# Notebook: an antibody Fv against a phosphohistidine phosphatase

## The target and its site

The target is a phosphohistidine phosphatase from Marispirochaeta, an enzyme of the kind that removes phosphate from phosphorylated histidine; the sequence shown may be only one domain of it. The binder is an antibody Fv, a heavy-chain variable domain paired with a light-chain one. Residues are numbered sequentially along each chain as shown, not by an antibody scheme.

Everything here, structures and outcomes alike, is computed rather than measured: the verdicts rest on a model's own estimate of the interface, and no binding has been tested.

Target sequence: MLKTLLLLRHGKTHRGGYTRDWDRELKGRGVTQARHIGGYLKKTGLVPDRIITSSAVRARATAEICAQETEYPEPVDARDELYNIDDSSLIEFITGLDNSLDRVLLVGHNPAFEETASLLGGKSTPLGTGDCAVLRFALSSWEELRQRPSPESVEIIRGD

Starting design: VH: QVQLVESGGGVVQPGRSLRLSCASSGFTFSIGAAHWVRQPPGKGLEWVAFIVFIVDMKYYSDSVKGRFTISRDNSKNTVYLQMNSLRAEDTALYYCARHKTDDDDDDTKLYWGQGTLVTVSS VL: EIVLTQSPSSLSASVQDRVTITCRASQVARNEAAWFQQKPGKAPKLLIYANNKLASGVPSRFRGSGSGTDFTLTISSLQPEDFATYYCQQRYGPGVTFGGGTKVDIK

Predicted starting complex, target first:
């Protein structure tokens, strides 16, 4: 069984402003990054079975743009717990994913996302804004990631 | 040259409605976001609402949720705030604000309009 | 919810004075505090973001510091254009909260 994990760091954002941190929005560059990733996923046959995102505006907007570009047929699944999550909690979240899902896109924030990509990938996997780590595993269940098996492959799609 | 101009404020009785407009120029309107922020006379700032243009995502403060609706018209480069069931505590100067996009810098410059005054009184 | 208690609520100072304004959060937040300047009849202007980073075009006499629950804005040598009201803002987590403001008046 092949499980594919897509870890996408949200696109580039504004840092200053009068909005809540939760409400910080993508810059135009961040929108472009999200469209690039979504287009790439569609062209290369990596359209996810499930899109799960941090509920923060910048992450959810990135996820929604990818959903549009891949013609994803469902609403994106926004989760408050992916906001301010650390790498160990993120790995625990991934191990609990529904086993009927073979390809899952998670959208969220550094440092947790690049740390998780590095830990599960077995090598340093830095993620800039809009970068997507693609990790492929020969597994029958997501829970098997708890044992830190070696991936079949690790690649990074650059958002720029 | 960047410009944001609010309009539509006025004096209304409690329970009535108003629609505020924020016309913009010098921005790429189809991307980014716009914010409404209010300031009651002699008081501090309070965030009200925000819209993300590319995906039409809308967010509201708890004090206005269910009563106010943010929207936009891309063809007019205009953002709206529909304010229903107005209360005395909604009395404030209402600003709109947007960031100017700069892909080379994490720092942004936040542009504000001049504000439009809403007075809710009997 | 985070409550920001800003002090002092007002102060009087002379040109060239060092001015310090404090902002205390009711609970620990990540380092995402911001500071705004507002002059009468004008919209707010961002000075400091992420606790201690200067916004574009802001003079270096403005300095933000602090972490956890205690944050400080310092103006090292007050200039005539700095007489204004200053607001701290917490920009982390789901909430946005402003301090009550500090009015800096000429003495």
């Amino acid at each position: 069984m092949l499980k594919t994990l897509l870890l996408l760091r949200h696109g580039k954002t504004h840092r200053g402003g009068y909005t809540r941190d939760w409400d910080r929005e993508l810059k135009g560059r961040g929108v472009t990054q999200a469209r690039h990733i979504g287009g790439y996923l569609k062209k290369t046959g990596l359209v996810p079975d499930r899109i799960i995102t941090s509920s923060a505006v910048r992450a959810r907007a990135t996820a929604e743009i990818c959903a549009q570009e891949t013609e994803y047929p469902e609403p994106v699944d926004a989760r408050d717990e992916l906001y301010n999550i650390d790498d160990s909690s993120l790995i625990e979240f991934i191990t609990g994913l529904d086993n009927s899902l073979d390809r899952v896109l998670l959208v969220g924030h550094n440092p947790a996302f690049e740390e998780t990509a590095s830990l599960l990938g077995g090598k340093s996997t830095p993620l800039g804004t809009g970068d997507c780590a693609v990790l492929r595993f020969a597994l029958s269940s997501w829970e098997e990631l708890r044992q830190r098996p070696s991936p079949e492959s690790v690649e990074i799609i650059r958002g720029d | 040259q960047v410009q944001l101009v609010e309009s539509g404020g006025g004096v209304v009785q409690p329970g009535r409605s108003l629609r505020l407009s924020c016309a913009s120029s010098g921005f790429t309107f189809s991307i980014g976001a716009a914010h409404w922020v209010r300031q009651p006379p002699g008081k501090g700032l309070e965030w009200v609402a925000f819209i993300v243009f590319i995906v039409d995502m809308k967010y509201y403060s708890d004090s206005v949720k269910g009563r106010f609706t943010i929207s936009r018209d891309n063809s007019k480069n205009t953002v709206y705030l529909q304010m229903n069931s107005l209360r005395a505590e909604d009395t404030a100067l209402y600003y709109c604000a947007r960031h100017k996009t700069d892909d080379d810098d994490d720092d942004t410059k936040l542009y504000w309009g001049q504000g439009t005054l809403v007075t809710v009184s009997s | 919810e985070i409550v920001l208690t800003q002090s002092p609520s007002s102060l009087s100072a002379s040109v060239q004075d060092r001015v310090t304004i404090t902002c205390r959060a009711s609970q620990v937040a990540r380092n995402e505090a911001a500071w705004f300047q507002q002059k009468p009849g004008k919209a707010p202007k961002l000075l400091i973001y992420a606790n201690n980073k200067l916004a574009s075009g802001v003079p270096s006499r403005f300095r933000g510091s602090g972490s956890g629950t205690d944050f400080t804005l310092t103006i090292s040598s007050l200039q005539p254009e700095d007489f204004a009201t200053y607001y701290c803002q917490q920009r982390y987590g789901p909430g946005v909260t402003f301090g009550g403001g500090t009015k800096v008046d000429i003495k």

The site mixes two surfaces. One is a helical patch with greasy residues (target Val31, Val57, Ala61, Ile65) set among charged ones (target Arg60, Glu64). The other is a polar loop running from target His14 to Arg20, continuing into target Asp21, Trp22 and Asp23, with target Glu25 and Lys27 nearby.

In the starting model, heavy-chain CDR2 covers the greasy patch: Phe50 and Val52 rest on target Val57, Ile54 on target Val31, and Val55 and Met57 along the helix bearing target Ala61 and Glu64. Light-chain Glu32 sits near target Asp21, two negative charges close together.

## The third loops of both chains

The first candidate puts arginine in place of heavy-chain His99, in CDR3. Predicted affinity is essentially unchanged, so histidine stays. His99 only grazes target Glu25, whereas Arg99 lies against target His14, Tyr18 and Glu25. Heavy-chain Asp107 also gains a salt bridge with target Lys27 and a side-chain hydrogen bond to the backbone of target Arg15. The contacts do not explain why this fuller set brings no predicted gain.

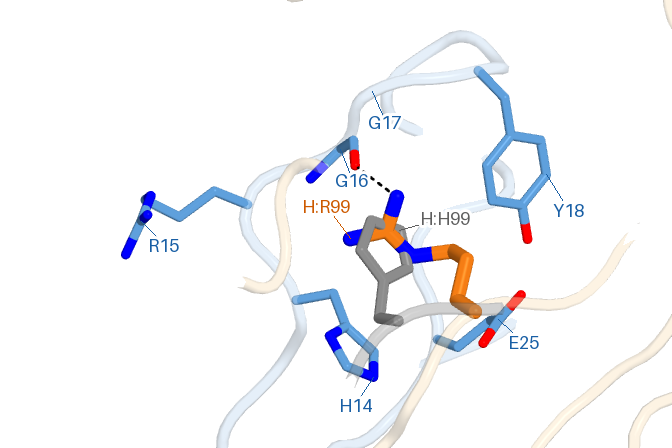
Heavy-chain His99 to arginine, with the old side chain in gray, the new one in orange and target residues, including His14, Tyr18 and Glu25, in blue. In every panel, a dashed line is a polar contact in that particular model; a bond that most other predictions lack is treated as absent in the text.

The next candidate has serine in place of light-chain Pro94, in CDR3. It is a better predicted binder and becomes the running best. Pro94 makes only slight contact with target Arg20 and Trp22, and Ser94 makes none that is steady. The new contacts are in heavy-chain CDR3: the backbones of Asp103 and Asp106 hydrogen-bond to target Lys27 and Gly16, and Asp107 rests on Gly16. The benefit may therefore be indirect, through that loop.

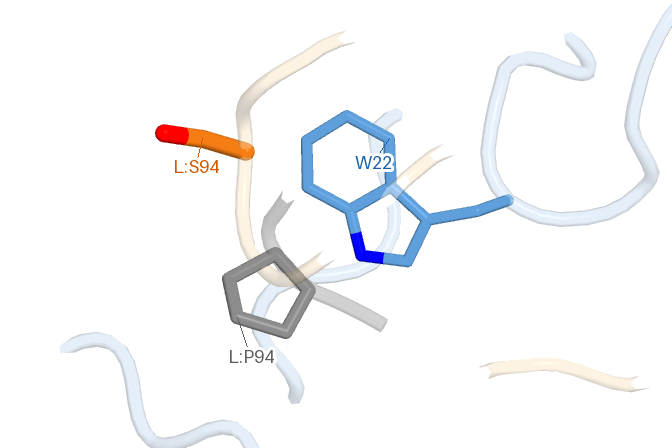
Light-chain Pro94 to serine beside target Trp22, with the old binder laid onto the new pose.

## Heavy-chain loops and the light-chain framework

Two changes come together here: isoleucine in place of heavy-chain Val55, in CDR2, and serine in place of light-chain Tyr49, a framework residue. The pair is a poorer predicted binder, and the running best stands. Ile55 still lies on target Ala61 and Glu64 but trades Ile65 for Arg60. Tyr49 covers target Gly17, Tyr18 and Thr19, while Ser49 just reaches Gly17. Heavy-chain Tyr59 also loses its hydrogen bond to target Arg60. Serine's small size probably costs contact area, though the two changes cannot be separated.

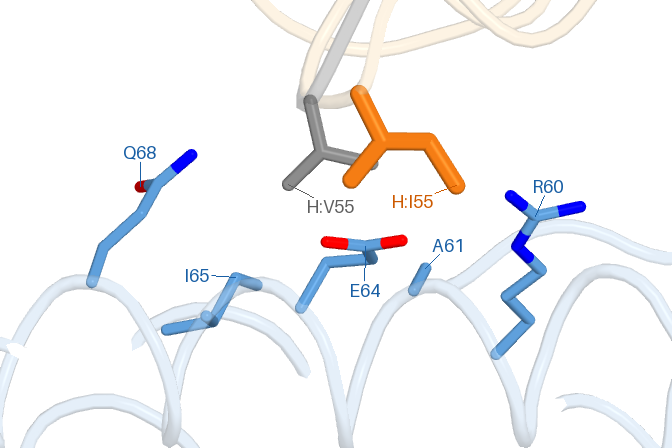
Heavy-chain Val55 to isoleucine, near target Arg60, Ala61, Glu64 and Ile65.

In heavy-chain CDR3, the next candidate carries leucine in place of Asp103 and glutamate in place of Asp107. Predicted affinity hardly moves, and neither change is kept. Asp103 holds target Lys27 through its backbone and the backbone of target Gly28 through its side chain; Leu103 does neither. Glu107 keeps the negative charge and spreads over target Gly16 and Gly17. Heavy-chain Thr101 gains a backbone hydrogen bond to target His14, which may offset some of the loss.

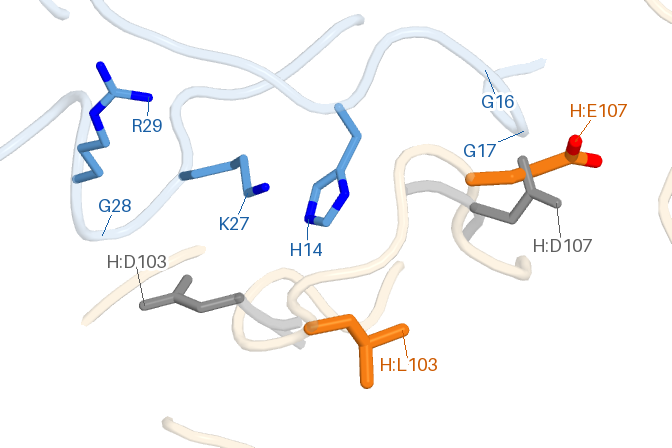
Heavy-chain Asp103 to leucine and Asp107 to glutamate, near target His14, Gly16, Gly17 and Lys27.

Phenylalanine in place of heavy-chain Gly32, in CDR1, is paired with lysine in place of heavy-chain Tyr59, in CDR2. Predicted affinity is far lower, and both changes are dropped. Gly32 sits lightly by target Glu25. Tyr59 lies on target Trp22 and hydrogen-bonds to target Arg60. The model does not settle on a reliable pose for the pair, so its contacts cannot be read. Lysine would bring a positive charge towards Arg60, a plausible problem, but the bulky Phe32 may share the blame.

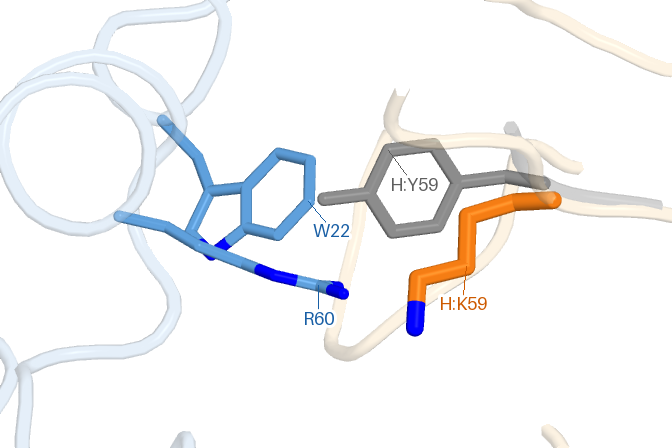
Heavy-chain Tyr59 to lysine near target Trp22 and Arg60, with the variant laid onto the earlier design's pose.

Valine in place of heavy-chain Thr108, in CDR3, comes with arginine in place of light-chain Gly93, also in CDR3. The prediction is level with the running best, which stays as it is. Val108 keeps the backbone-to-backbone hydrogen bond with target Gly16 and adds contact with target His14 and Tyr18. Arg93 comes only loosely near target Asp80, so its charge probably contributes little.

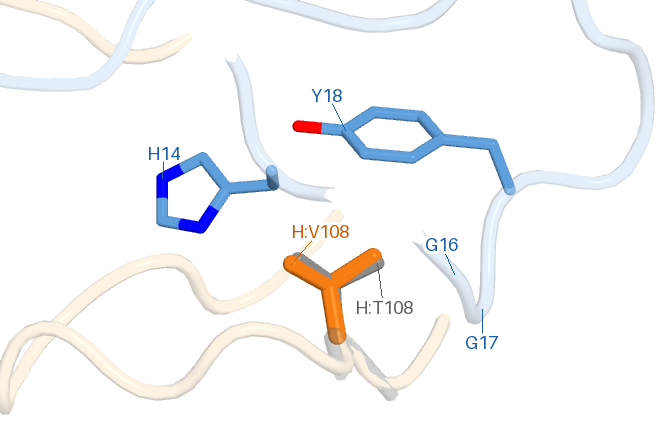
Heavy-chain Thr108 to valine, near target His14, Gly16, Gly17 and Tyr18.

The following candidate has alanine in place of heavy-chain Val52, in CDR2, and aspartate in place of light-chain Tyr49. It is a poorer predicted binder and is set aside. Ala52 still rests on target Val57. Asp49 moves onto target Arg15, giving up target Gly17, Tyr18 and Thr19. The whole pose shifts: heavy-chain Phe50 leaves Val57 for target Asp23, and Tyr59 again loses its bond to Arg60. Aspartate cannot replace the tyrosine's aromatic surface, which may matter here, but the changes remain entangled.

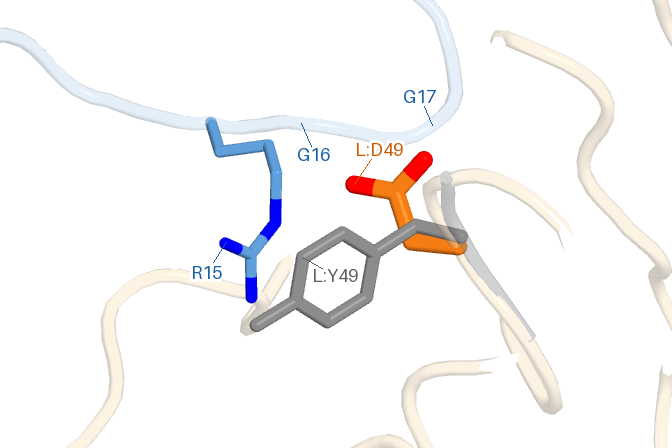
Light-chain Tyr49 to aspartate near target Arg15, Gly16 and Gly17, with the old binder laid onto the new pose.

## Light-chain CDR3 and the second loops

Lysine takes the place of light-chain Arg91, in CDR3. The predicted affinity is about the same, and arginine is retained. Arg91 lies over target Trp22 and close to target Arg20, positive beside positive. Lys91 stays on both residues, adds a salt bridge with target Asp23 and a backbone hydrogen bond to Arg20. Since lysine is also positive, any repulsion from Arg20 probably persists, which could mask the gain.

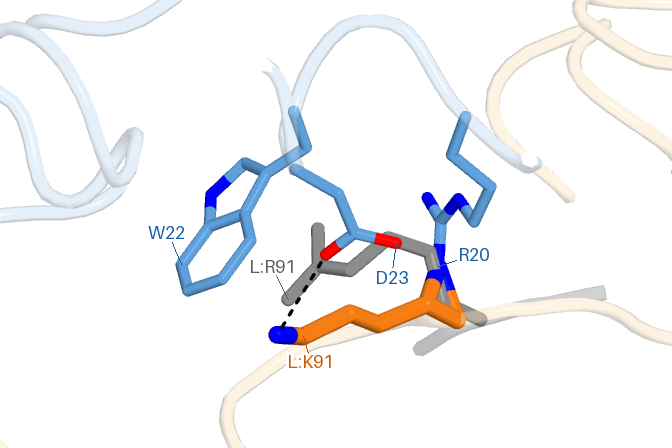
Light-chain Arg91 to lysine, near target Arg20, Trp22 and Asp23.

Next, valine in place of heavy-chain Ile54 is combined with glycine in place of light-chain Ala50, both in CDR2 loops. This is a better predicted binder, and both changes carry forward in the new running best. Ile54 rests on target Val31; Val54 touches both Val31 and target Ile65. Position 50 makes only faint contact with target Thr19 before and after. The wider greasy contact of Val54 may help, but glycine's share is unknown.

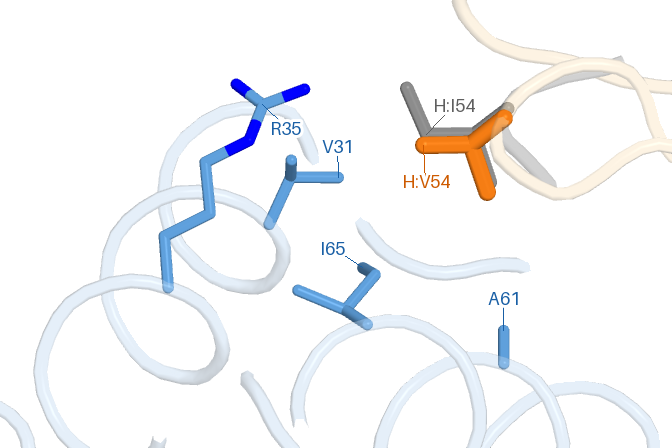
Heavy-chain Ile54 to valine, near target Val31, Ala61 and Ile65.

## The heavy-chain loops

Lysine in place of heavy-chain Ala33, in CDR1, makes a much poorer predicted binder, and alanine stays. Ala33 rests on target Glu25. Lys33 forms a salt bridge with that glutamate and a side-chain hydrogen bond to the backbone of target Asp23, while light-chain Val96 loses its contact with target Arg20. The added contacts look favorable and do not explain the drop; the cost of fitting a long, charged side chain here is one possibility.

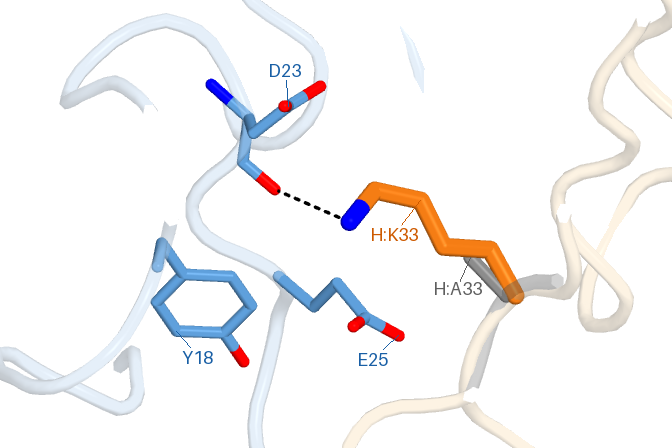
Heavy-chain Ala33 to lysine, near target Tyr18, Asp23 and Glu25.

Arginine in place of heavy-chain Tyr59 is tried alone. Predicted affinity falls sharply, and the running best is unchanged. The contact with target Trp22 and the hydrogen bond to target Arg60 both vanish, leaving Arg59 near Arg60. Two positive charges facing each other, where a neutral partner used to bond, probably account for much of the loss.

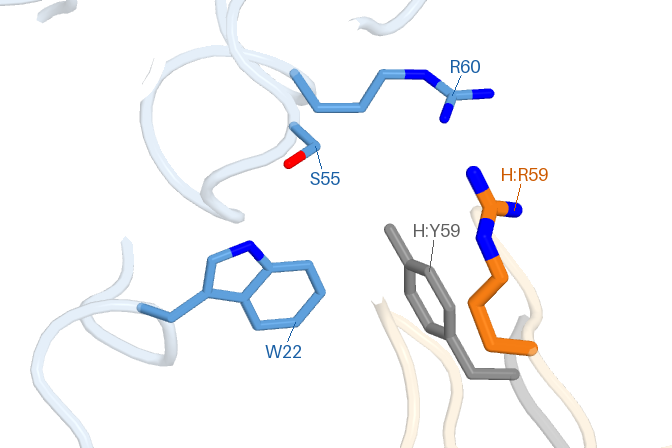
Heavy-chain Tyr59 to arginine, near target Trp22, Ser55 and Arg60.

Valine in place of heavy-chain Ala33 is joined by isoleucine in place of heavy-chain Thr108. Predicted affinity is lower, and neither change is kept. Val33 stays on target Glu25 and gains a backbone hydrogen bond to it. Ile108 keeps its contact with target His14 and Tyr18 but loses two hydrogen bonds to target Gly16, one from the backbone and one from the side chain. Isoleucine has no hydroxyl to make the latter, a likely part of the cost.

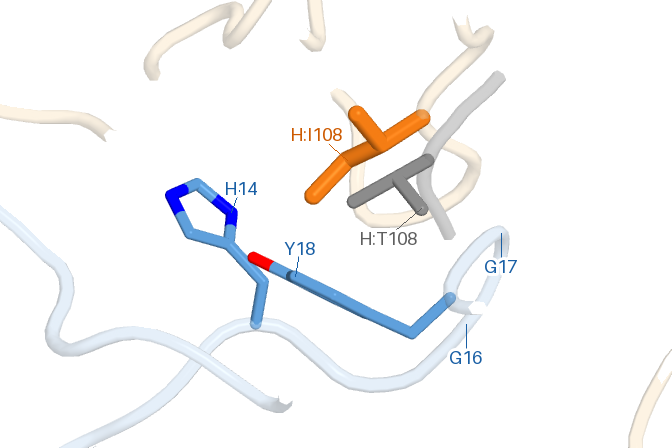
Heavy-chain Thr108 to isoleucine, near target His14, Gly16, Gly17 and Tyr18.

Alanine in place of heavy-chain Val54 now accompanies proline in place of heavy-chain Asp106, in CDR3. The result is a poorer predicted binder, so the running best holds. Val54 rests on target Val31 and Ile65; Ala54 has little hold on either. Asp106 makes a salt bridge and a backbone-to-backbone hydrogen bond with target Arg15, and Pro106 keeps only a light touch. Lost greasy surface and lost charge pairing may both count, in unknown proportion.

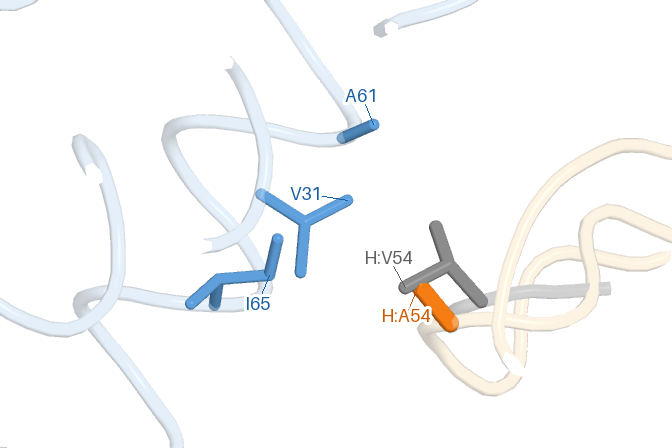
Heavy-chain Val54 to alanine, near target Val31, Ala61 and Ile65.

## Heavy-chain Tyr59 and the light-chain surface

Alanine in place of heavy-chain Tyr59 is paired with valine in place of light-chain Arg30, in CDR1. Predicted affinity is far lower, and both changes are dropped. Ala59 makes no steady contact, so target Trp22 and Arg60 lose their partner. Val30 likewise loses the contact Arg30 has with target Tyr83. Alanine is simply too small to do the tyrosine's work, though Val30 may add to the damage.

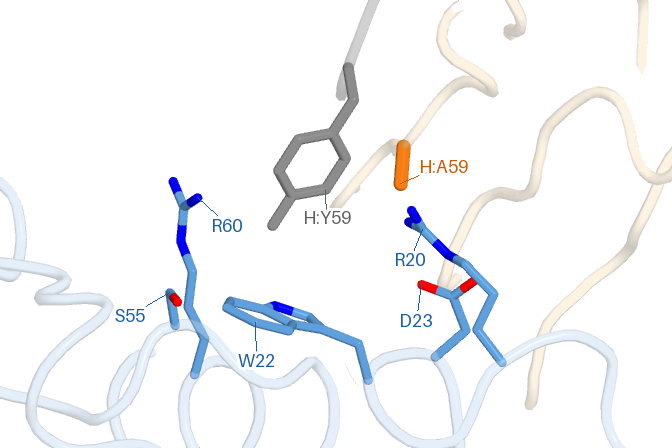
Heavy-chain Tyr59 to alanine, near target Trp22, Asp23, Ser55 and Arg60.

Tryptophan in place of heavy-chain Tyr59 comes with phenylalanine in place of light-chain Tyr49. Again this is a much poorer predicted binder, and the tyrosines remain. Trp59 still lies on target Trp22 but lacks the hydrogen bond to Arg60. Phe49 keeps target Tyr18 and Thr19 but loses its contact with Gly17, including a side-chain hydrogen bond to that residue's backbone. Aromatic bulk alone seems not to suffice, although the pair hides which loss weighs more.

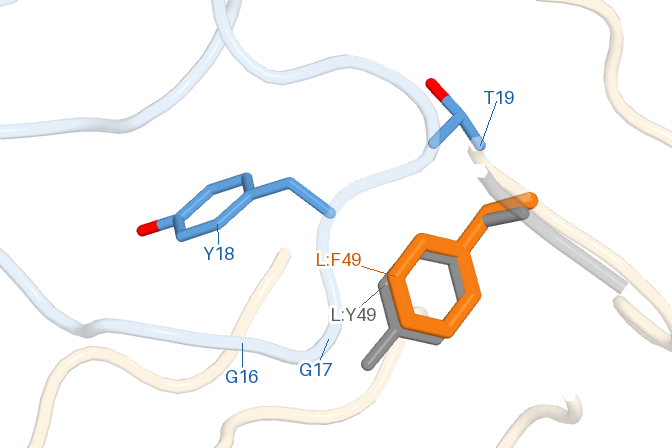
Light-chain Tyr49 to phenylalanine, near target Gly16, Gly17, Tyr18 and Thr19.

## Back to the third loops

Valine in place of heavy-chain Thr101 is combined with glutamate in place of light-chain Gln89, both in CDR3 loops. The candidate is a better predicted binder and becomes the running best, with both changes carried forward. Val101 extends from target His14 onto Tyr18. Glu89 turns a hydrogen bond with target Arg20 into a salt bridge, and this pairing of opposite charges may help. Heavy-chain His99 also gains a hydrogen bond to target Thr19, so credit stays shared.

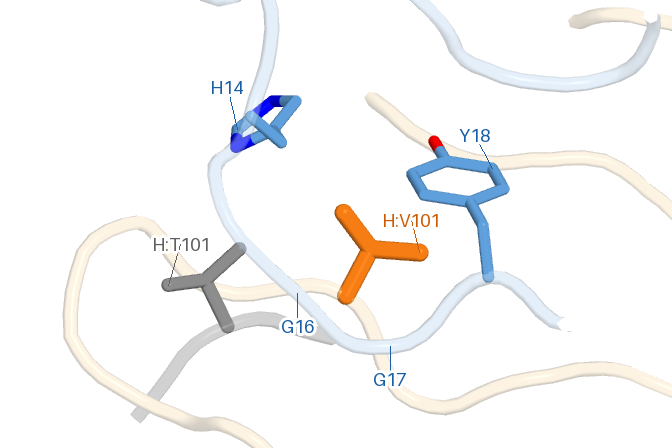
Heavy-chain Thr101 to valine, near target His14, Gly16, Gly17 and Tyr18.

Glutamate in place of heavy-chain Asp102, in CDR3, leaves predicted affinity about where it was, and aspartate stays. Asp102 only brushes target His14, and Glu102 has no steady contact at all. A side chain so little engaged probably has little to lose.

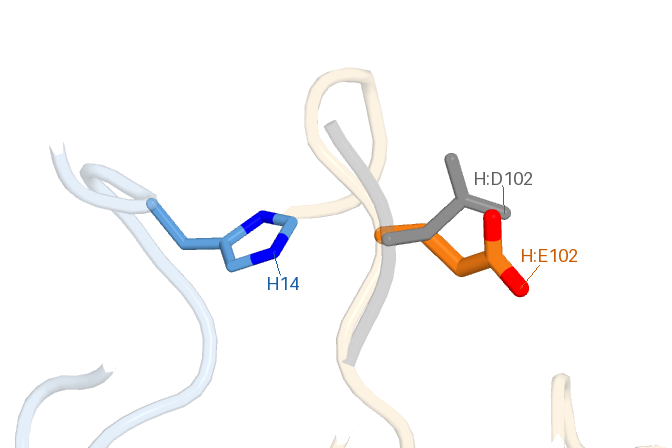
Heavy-chain Asp102 to glutamate, near target His14.

## The final design

The overall best is the candidate with Val101 and Glu89. It differs from the start by heavy-chain Val54 and Val101 and light-chain Gly50, Glu89 and Ser94. Its predicted affinity is far higher than the starting design's, and its modelled interface is confident.

Final design: VH: QVQLVESGGGVVQPGRSLRLSCASSGFTFSIGAAHWVRQPPGKGLEWVAFIVFVVDMKYYSDSVKGRFTISRDNSKNTVYLQMNSLRAEDTALYYCARHKVDDDDDDTKLYWGQGTLVTVSS VL: EIVLTQSPSSLSASVQDRVTITCRASQVARNEAAWFQQKPGKAPKLLIYGNNKLASGVPSRFRGSGSGTDFTLTISSLQPEDFATYYCEQRYGSGVTFGGGTKVDIK

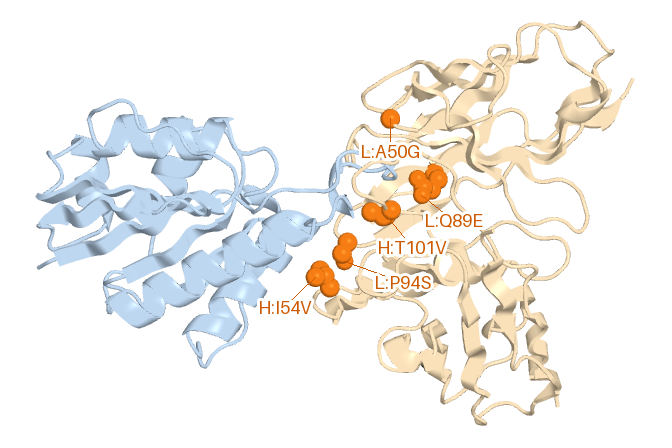
The whole final complex, with the target in pale blue, the binder in pale orange and the side chains that differ from the start as orange spheres.

## What this target wants from a binder

The predictions favor tyrosine at heavy-chain 59, which combines an aromatic face for target Trp22 with a hydrogen bond to target Arg60. Lysine, arginine, alanine and tryptophan all come with large predicted losses; only arginine was tested alone. Positive charge facing Arg60 is best avoided.

On the greasy patch, they favor medium-sized hydrophobic side chains in heavy-chain CDR2. Valine at 54 appears in a better pair and alanine in a poorer one. Val52, Val55 and Met57 complete the modelled surface, but the replacements at 52 and 55 were tested only alongside changes at light-chain Tyr49.

That light-chain tyrosine looks worth keeping against target Thr19: serine, aspartate and phenylalanine all sit in poorer pairs, never alone. At heavy-chain 33, small alanine is favored; lysine is clearly unfavorable, salt bridge notwithstanding.

Along the polar loop, negative charge suits target Arg20, as Glu89 suggests, and target Arg15, as Asp106 suggests, both with shared credit. At heavy-chain 108, valine is tolerated, while isoleucine falls in a poorer pair that also loses the bonds to Gly16. Heavy-chain 99 and 102 and light-chain 91 tolerate the single swaps tried. More contacts do not guarantee a better prediction.